Scientist: A loop tyrosine stands out among the acidic residues at this site on the target, a Crp-like helix-turn-helix domain protein from Hyphomicrobiales.

The target: MHIHERLARWLLMSHDRVDGDEIILTHDFIALMLGVRRPSITTGLHLLEGKKLVRSERGRITIRDRRGLEDFAGEAYGKPEEEYSQLFGPQN

The starting nanobody: QVQLQESGGGLVQAGGSLRLSCAASGRTSILNAMGWFRQAPGKEREFVTAISLRDPSTNYADSVKGRFTISRDNAKNTAYLQMNSLKPEDTAVYYCAGTKSSYLGISELYFYWGQGTQVTVSS

Modelled complex:
Amino acid sequence: MHIHERLARWLLMSHDRVDGDEIILTHDFIALMLGVRRPSITTGLHLLEGKKLVRSERGRITIRDRRGLEDFAGEAYGKPEEEYSQLFGPQN
Amino acid sequence: QVQLQESGGGLVQAGGSLRLSCAASGRTSILNAMGWFRQAPGKEREFVTAISLRDPSTNYADSVKGRFTISRDNAKNTAYLQMNSLKPEDTAVYYCAGTKSSYLGISELYFYWGQGTQVTVSS
């Protein structure tokens, strides 16, 4: 799974858990959570922004096209969560 | 904020019918789909059905196909579940749920939940 698809997946999971379309986070925090260098996150966000899937501002990422972002993530989003639940069951 | 409120639950004889409603309020434009889940005592919550709010797509669990029908009225921000040919094993608390995702049948992607309404089907 490529880093830009992992970034897209992470944004989708974050979007699922916030009210609205804005994710209040820094590039450093995302880099930490994904285990990559900050420039990799900055490059990935520029790519997604160029595709008009998100808008990236200081401290804020806005989801512009949710379906498009899901298409970009492909099997990186949704399927890992479903497969985890099927293999291990719900965690208490 | 999105709030979901179920109504229409109750007691019904086996073979009977019941219609559930789920009204969505608040920032409902963020939802891509609404659906229904159910949980019987001592069992895990299970997916029943869902309907896209943006196209005609629906998804039904095998156990309810042909007996249950989901529909929607976007003007009222409301989803409906028509339950026909009810069986005692349909007895459960029914939860309305919503998702921002386009994947209707992946239960883990539903993050908006109602309080639940009891459906009891007697023999």

Colleague: Numbering is sequential along each chain, not an antibody scheme. Every structure and binding outcome here is computed, not measured. Substitutions go into the nanobody's best version so far, the parent.

Scientist: Is a mutant with R to L at position 27, S to R at 101 and Y to N at 103 predicted to bind more strongly?

Colleague: No, far more weakly. In the parent, CDR1's R27 touches target G20, while in CDR3, S101 hydrogen-bonds to target E70 and Y103 rests against target Y77. The mutant has no reliable placement, and no single substitution can be blamed.

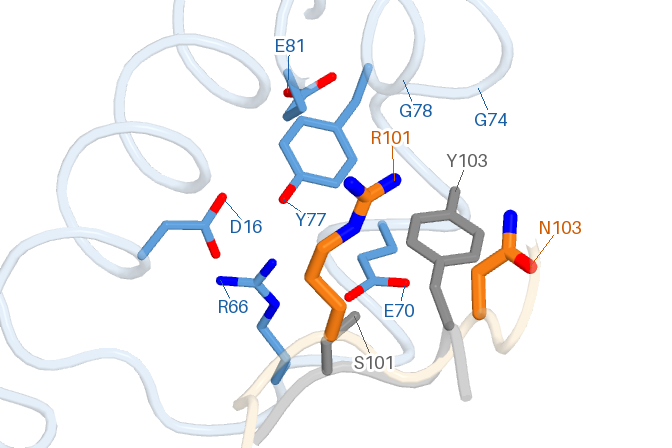
S to R at 101 and Y to N at 103 near target E70 and Y77, with old side chains gray, new ones orange and target residues blue. In every panel, a dashed line is a polar contact in that particular model; the text follows the consensus of the predictions, so the two can differ.

Scientist: Would ordering S to P at position 101 give me a better binder?

Colleague: A far worse one is predicted, with no dependable pose. Proline removes the hydroxyl that bonds to target E70 and restricts the backbone, possibly distorting CDR3.

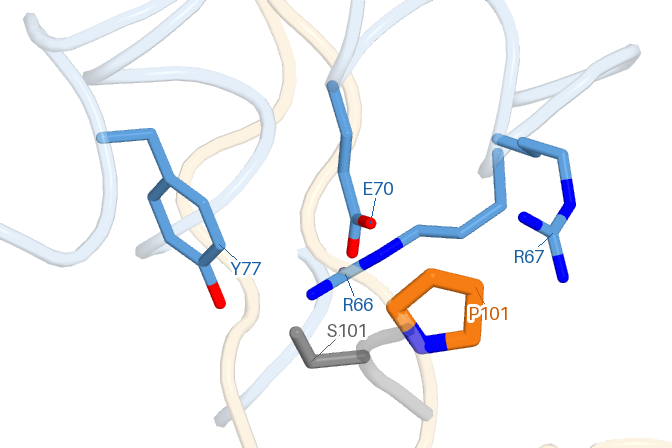
S to P at 101, overlaid on the parent's pose near target R66, E70 and Y77.

Scientist: How do S to G at position 102 and Y to W at 112 together compare with the parent?

Colleague: Predicted affinity falls far short, and the pose becomes uncertain. S102 grips target E70 through backbone and side chain, whereas Y112 only grazes target D16 and V18. I suspect the lost hydroxyl, but the substitutions aren't separated.

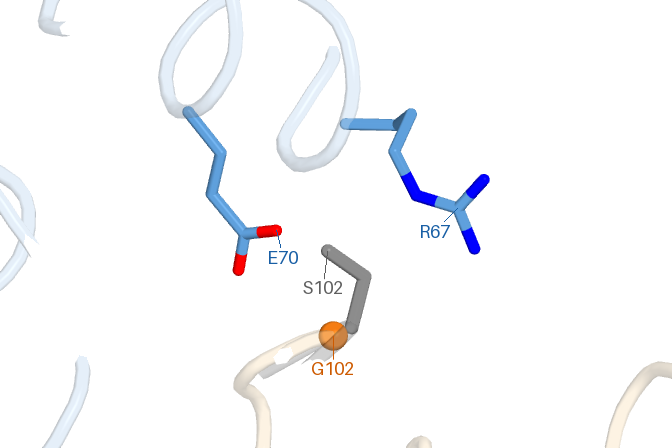
S to G at 102 near target R67 and E70.

Scientist: Does R to Q at position 27 with G to T at 105 help or hurt?

Colleague: It helps greatly in the prediction, giving a new parent. Neither new residue steadily touches the target, and position 27 loses target G20. Elsewhere, S101 switches from target E70 to Y77, I30 meets target D21 and K100 bonds to target R66, while I106 and L109 lose packing. Threonine may stiffen CDR3, but neither substitution earns sole credit.

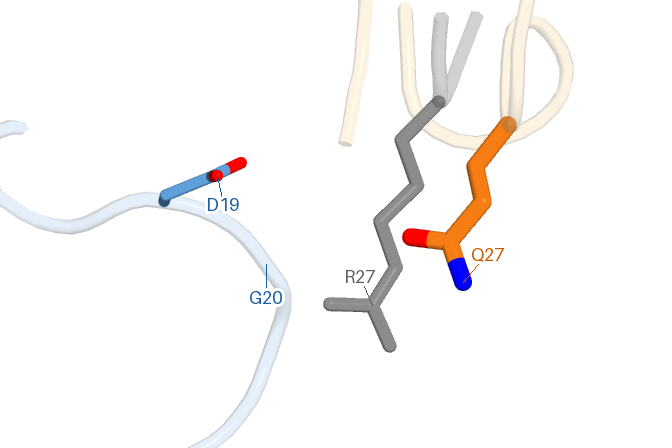
R to Q at 27 near target D19 and G20.

Scientist: I only have budget for improvements. Does F to G at position 111 qualify?

Colleague: It doesn't; predicted binding drops sharply, leaving no trustworthy pose. F111 lies across target R17, V18 and D19, and glycine presumably leaves that surface uncovered.

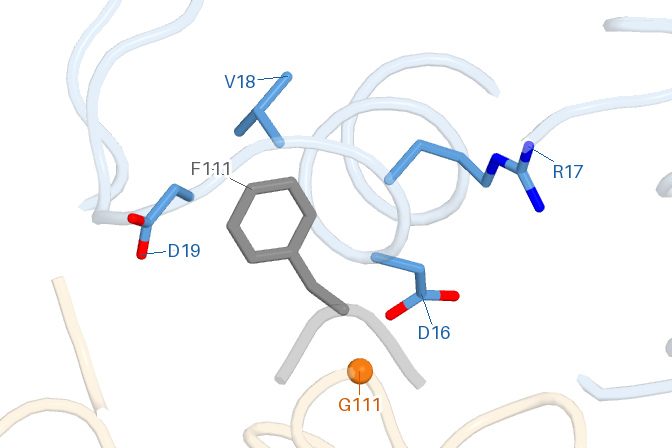
F to G at 111 near target R17, V18 and D19.

Scientist: Evaluate S to R at position 102, Y to F at 103 and S to Y at 107 together.

Colleague: Predicted affinity decreases greatly, and the pose is unresolved. Gone are the hydroxyls with which S102 binds target E70 and Y103 binds the backbone of target Y77. S107 has no lasting contact to lose.

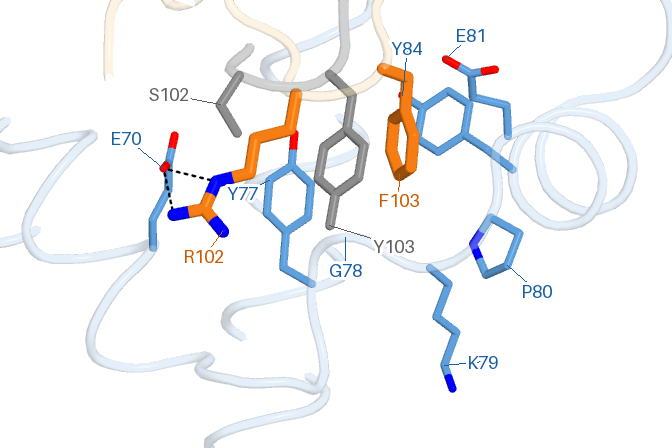
S to R at 102 and Y to F at 103 near target E70, Y77 and G78.

Scientist: Is S to R at position 102 alone predicted to bind more strongly?

Colleague: No, much more weakly. Despite its opposite charge, arginine abandons target E70 for Y77, and the pose shifts. Serine's small size probably lets backbone and hydroxyl reach the carboxylate together.

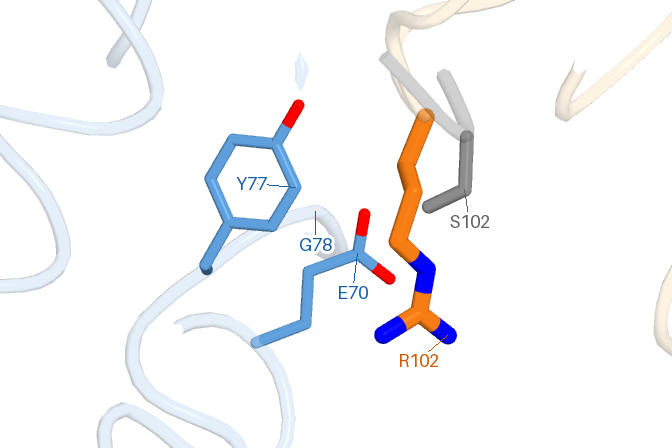
S to R at 102 near target E70, Y77 and G78.

Scientist: Would Q to R at position 27, S to Y at 107 and L to A at 109 give me a better binder?

Colleague: Yes, by prediction, and it becomes the parent. Positions 27 and 107 go from no stable contact to a salt bridge with target D21 and a ring against target G89 and P90, respectively. Y107's backbone also bonds to target S85. A109 nestles against target D16, which leucine only brushes, and T105 gains a hydrogen bond to target E82. The credit belongs to the combination.

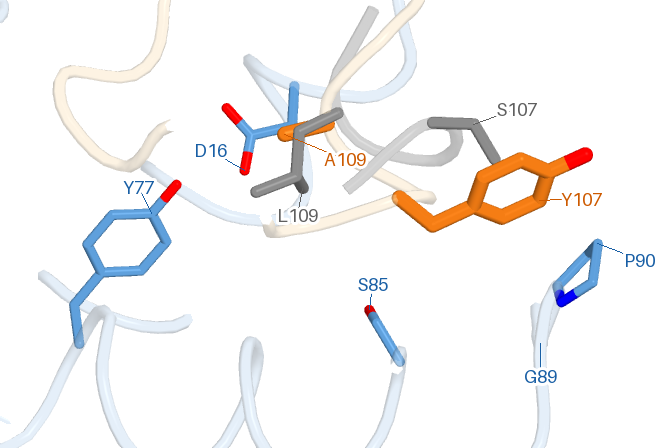
S to Y at 107 and L to A at 109 near target D16, S85, G89 and P90.

Scientist: How does A to P at position 109 compare?

Colleague: It falls far short in the prediction. Proline still touches target D16, but I106 loses target Y77, and Y107 its bond to target S85. The rigid ring may bend the neighboring loop.

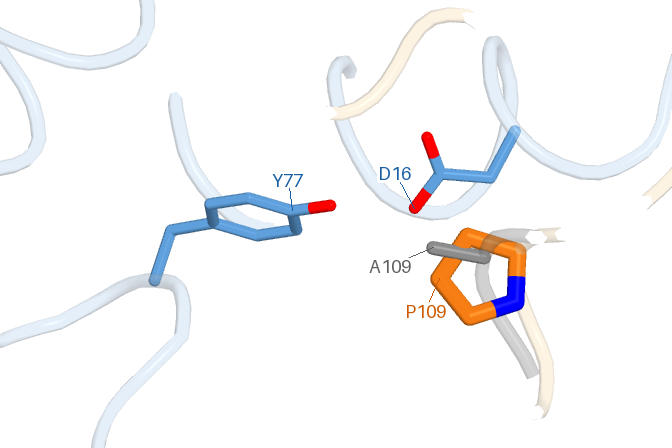
A to P at 109 near target D16 and Y77.

Scientist: Do R to K at position 27, T to N at 105 and Y to N at 112 together help or hurt?

Colleague: They hurt predicted binding badly. K27 loses the salt bridge to target D21, and N105 the bond to target E82. N112 still hydrogen-bonds to target D19, but lacks tyrosine's packing there and its bond to the backbone of target G20. Any of these could matter.

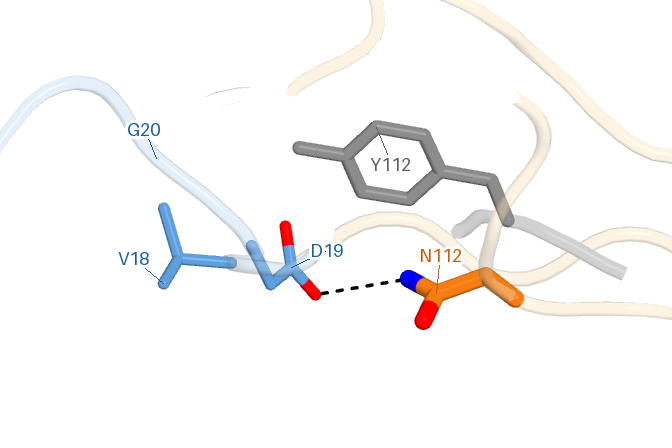
Y to N at 112 near target D19 and G20.

Scientist: Does E to L at position 108 merit my budget?

Colleague: It doesn't; predicted binding is about flat, so the parent stays. A hydrogen bond to target S85 gives way to packing against target Y84, apparently an even trade.

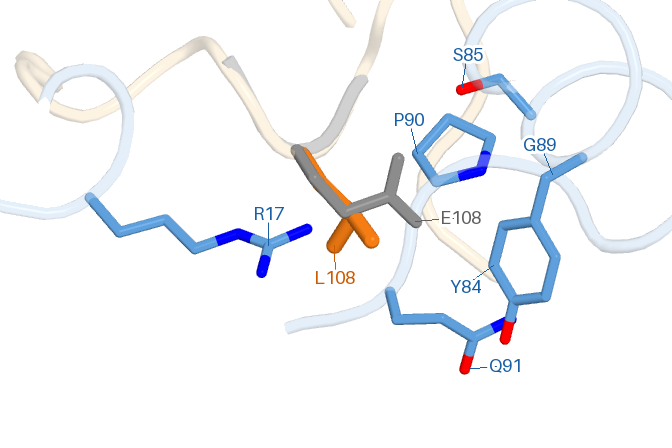
E to L at 108 near target Y84 and S85.

Scientist: Evaluate K to I at position 100 with F to Y at 111.

Colleague: Computed affinity decreases steeply, with no convincing pose. K100 hydrogen-bonds to the backbone of target H15, V18 and G20, which isoleucine's side chain cannot do. That seems the likelier cause, though the added hydroxyl near target R17 to D19 may contribute.

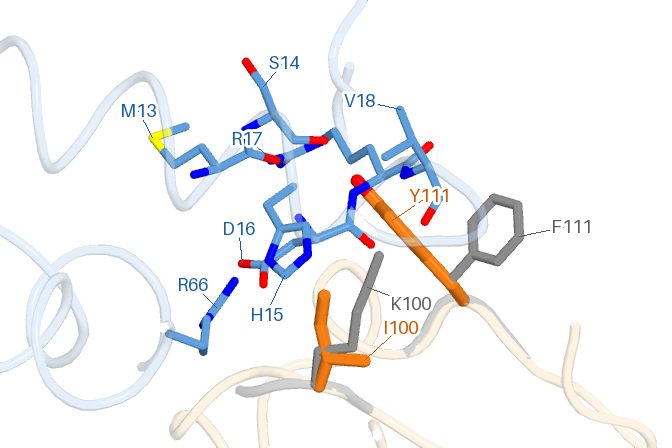
K to I at 100 and F to Y at 111, overlaid on the parent's pose near target H15, R17 and V18.

Scientist: Is A to F at position 109 predicted to bind more strongly?

Colleague: No, far more weakly. The ring leaves target D16 for Y77, G78 and E81, while S101 and T105 lose their bonds to target Y77 and E82. Its bulk seems to displace useful contacts.

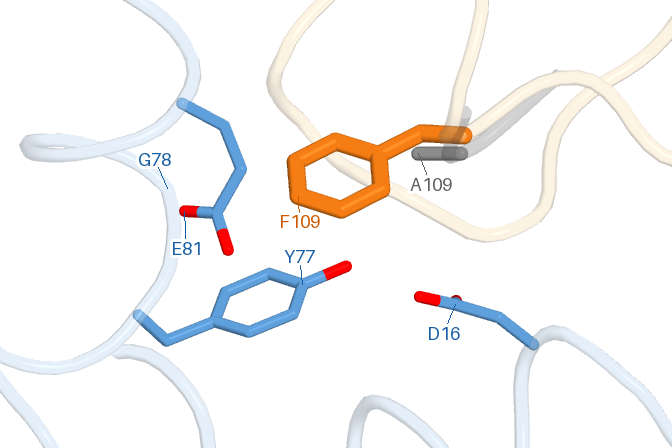
A to F at 109 near target D16, Y77, G78 and E81.

Scientist: Would ordering E to T at position 108 give me a better binder?

Colleague: Yes, a better one is predicted, and it becomes the parent. Threonine gives up glutamate's bond to target S85 and only skims the surface. Y103 also loses its bond to target Y77, but T105's backbone now binds target S85, and framework F37 meets target P90. Perhaps the shorter side chain lets the loop settle closer.

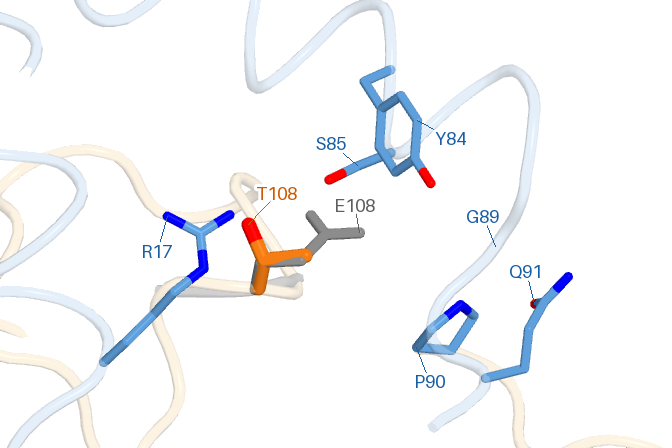
E to T at 108 near target R17, S85 and P90.

Scientist: How does L to F at position 104 with F to G at 111 compare?

Colleague: It is predicted to fall far short. Position 104 loses its faint touch on target E82. G111 trades packing across target R17 to D19 for a backbone bond with target D16, and T105's bonds disappear. This fits the earlier loss with glycine alone.

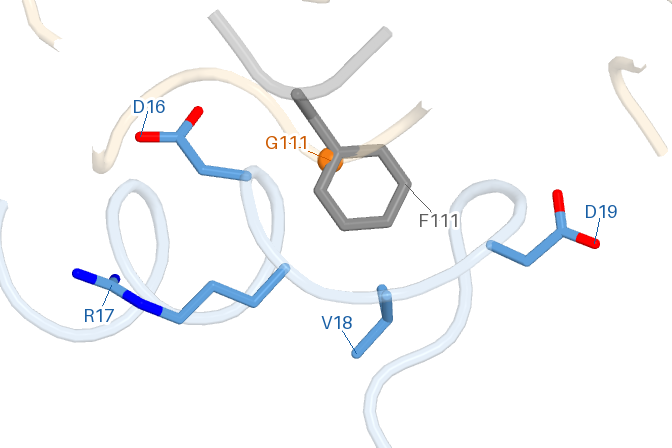
F to G at 111 near target D16, R17, V18 and D19.

Scientist: Does T to S at position 105 help or hurt?

Colleague: It hurts greatly in the model. Serine keeps a hydroxyl yet loses the bonds to target E82 and S85, and F37 leaves target P90. Threonine's methyl probably helps hold the loop in shape.

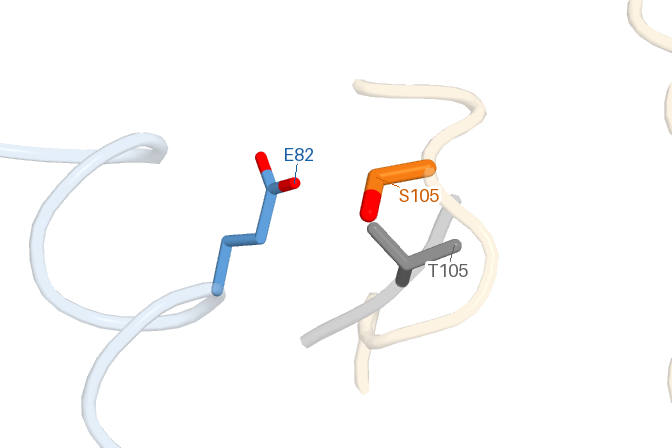
T to S at 105 near target E82.

Scientist: Does R to L at position 54 with Y to R at 112 merit my budget?

Colleague: It doesn't; predicted binding plunges. Position 54, in CDR2, makes no persistent contact either way. R112 only grazes target D19, losing tyrosine's bonds to target D19 and G20, and K100 also lets go of target G20. That suggests position 112, without isolating it.

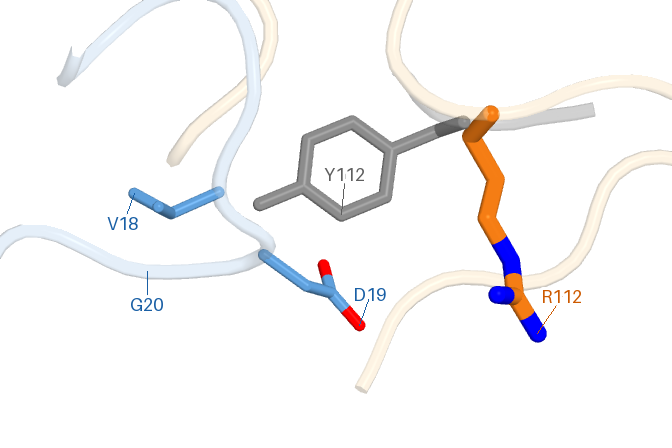
Y to R at 112 near target D19 and G20.

Scientist: Which design is best overall?

Colleague: The parent carrying T105, Y107, T108 and A109, with R27 restored. It has a confidently modelled interface and is predicted to bind far better than the start.

Its sequence: QVQLQESGGGLVQAGGSLRLSCAASGRTSILNAMGWFRQAPGKEREFVTAISLRDPSTNYADSVKGRFTISRDNAKNTAYLQMNSLKPEDTAVYYCAGTKSSYLTIYTAYFYWGQGTQVTVSS

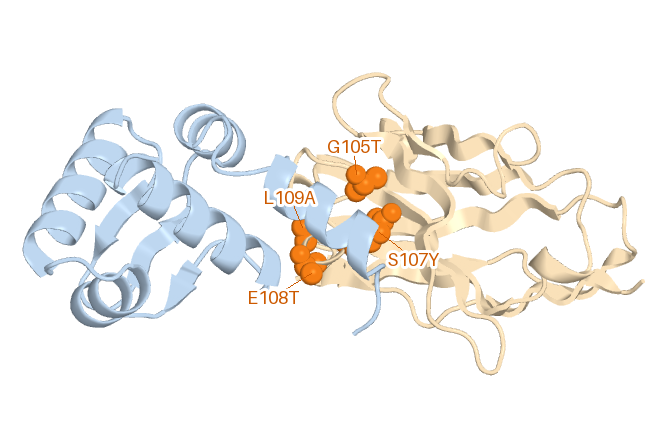
The final complex, with the target pale blue, the binder pale orange and side chains differing from the start as orange spheres.

Scientist: What does this target want from a binder?

Colleague: The predictions favor an interface carried by CDR3. Along target H15 to D21, they favor K100's amine against the backbone, aromatic F111 and Y112, and CDR1's R27 for a salt bridge. Small hydroxyls suit S101, at target R66 and Y77, and S102, at target E70. Y103 and I106 cover target Y77 and G78, branched T105 bonds to target E82 and S85, and Y107's ring reaches target P90. Compact residues suit 108 and 109, though support for 27, 100, 107 and 112 comes only from combined substitutions.

The predictions disfavor proline at 101 or 109, phenylalanine at 109, serine at 105 and glycine at 111. Avoid adding arginine just because an acid is nearby: at 102, fit appears to matter more than charge.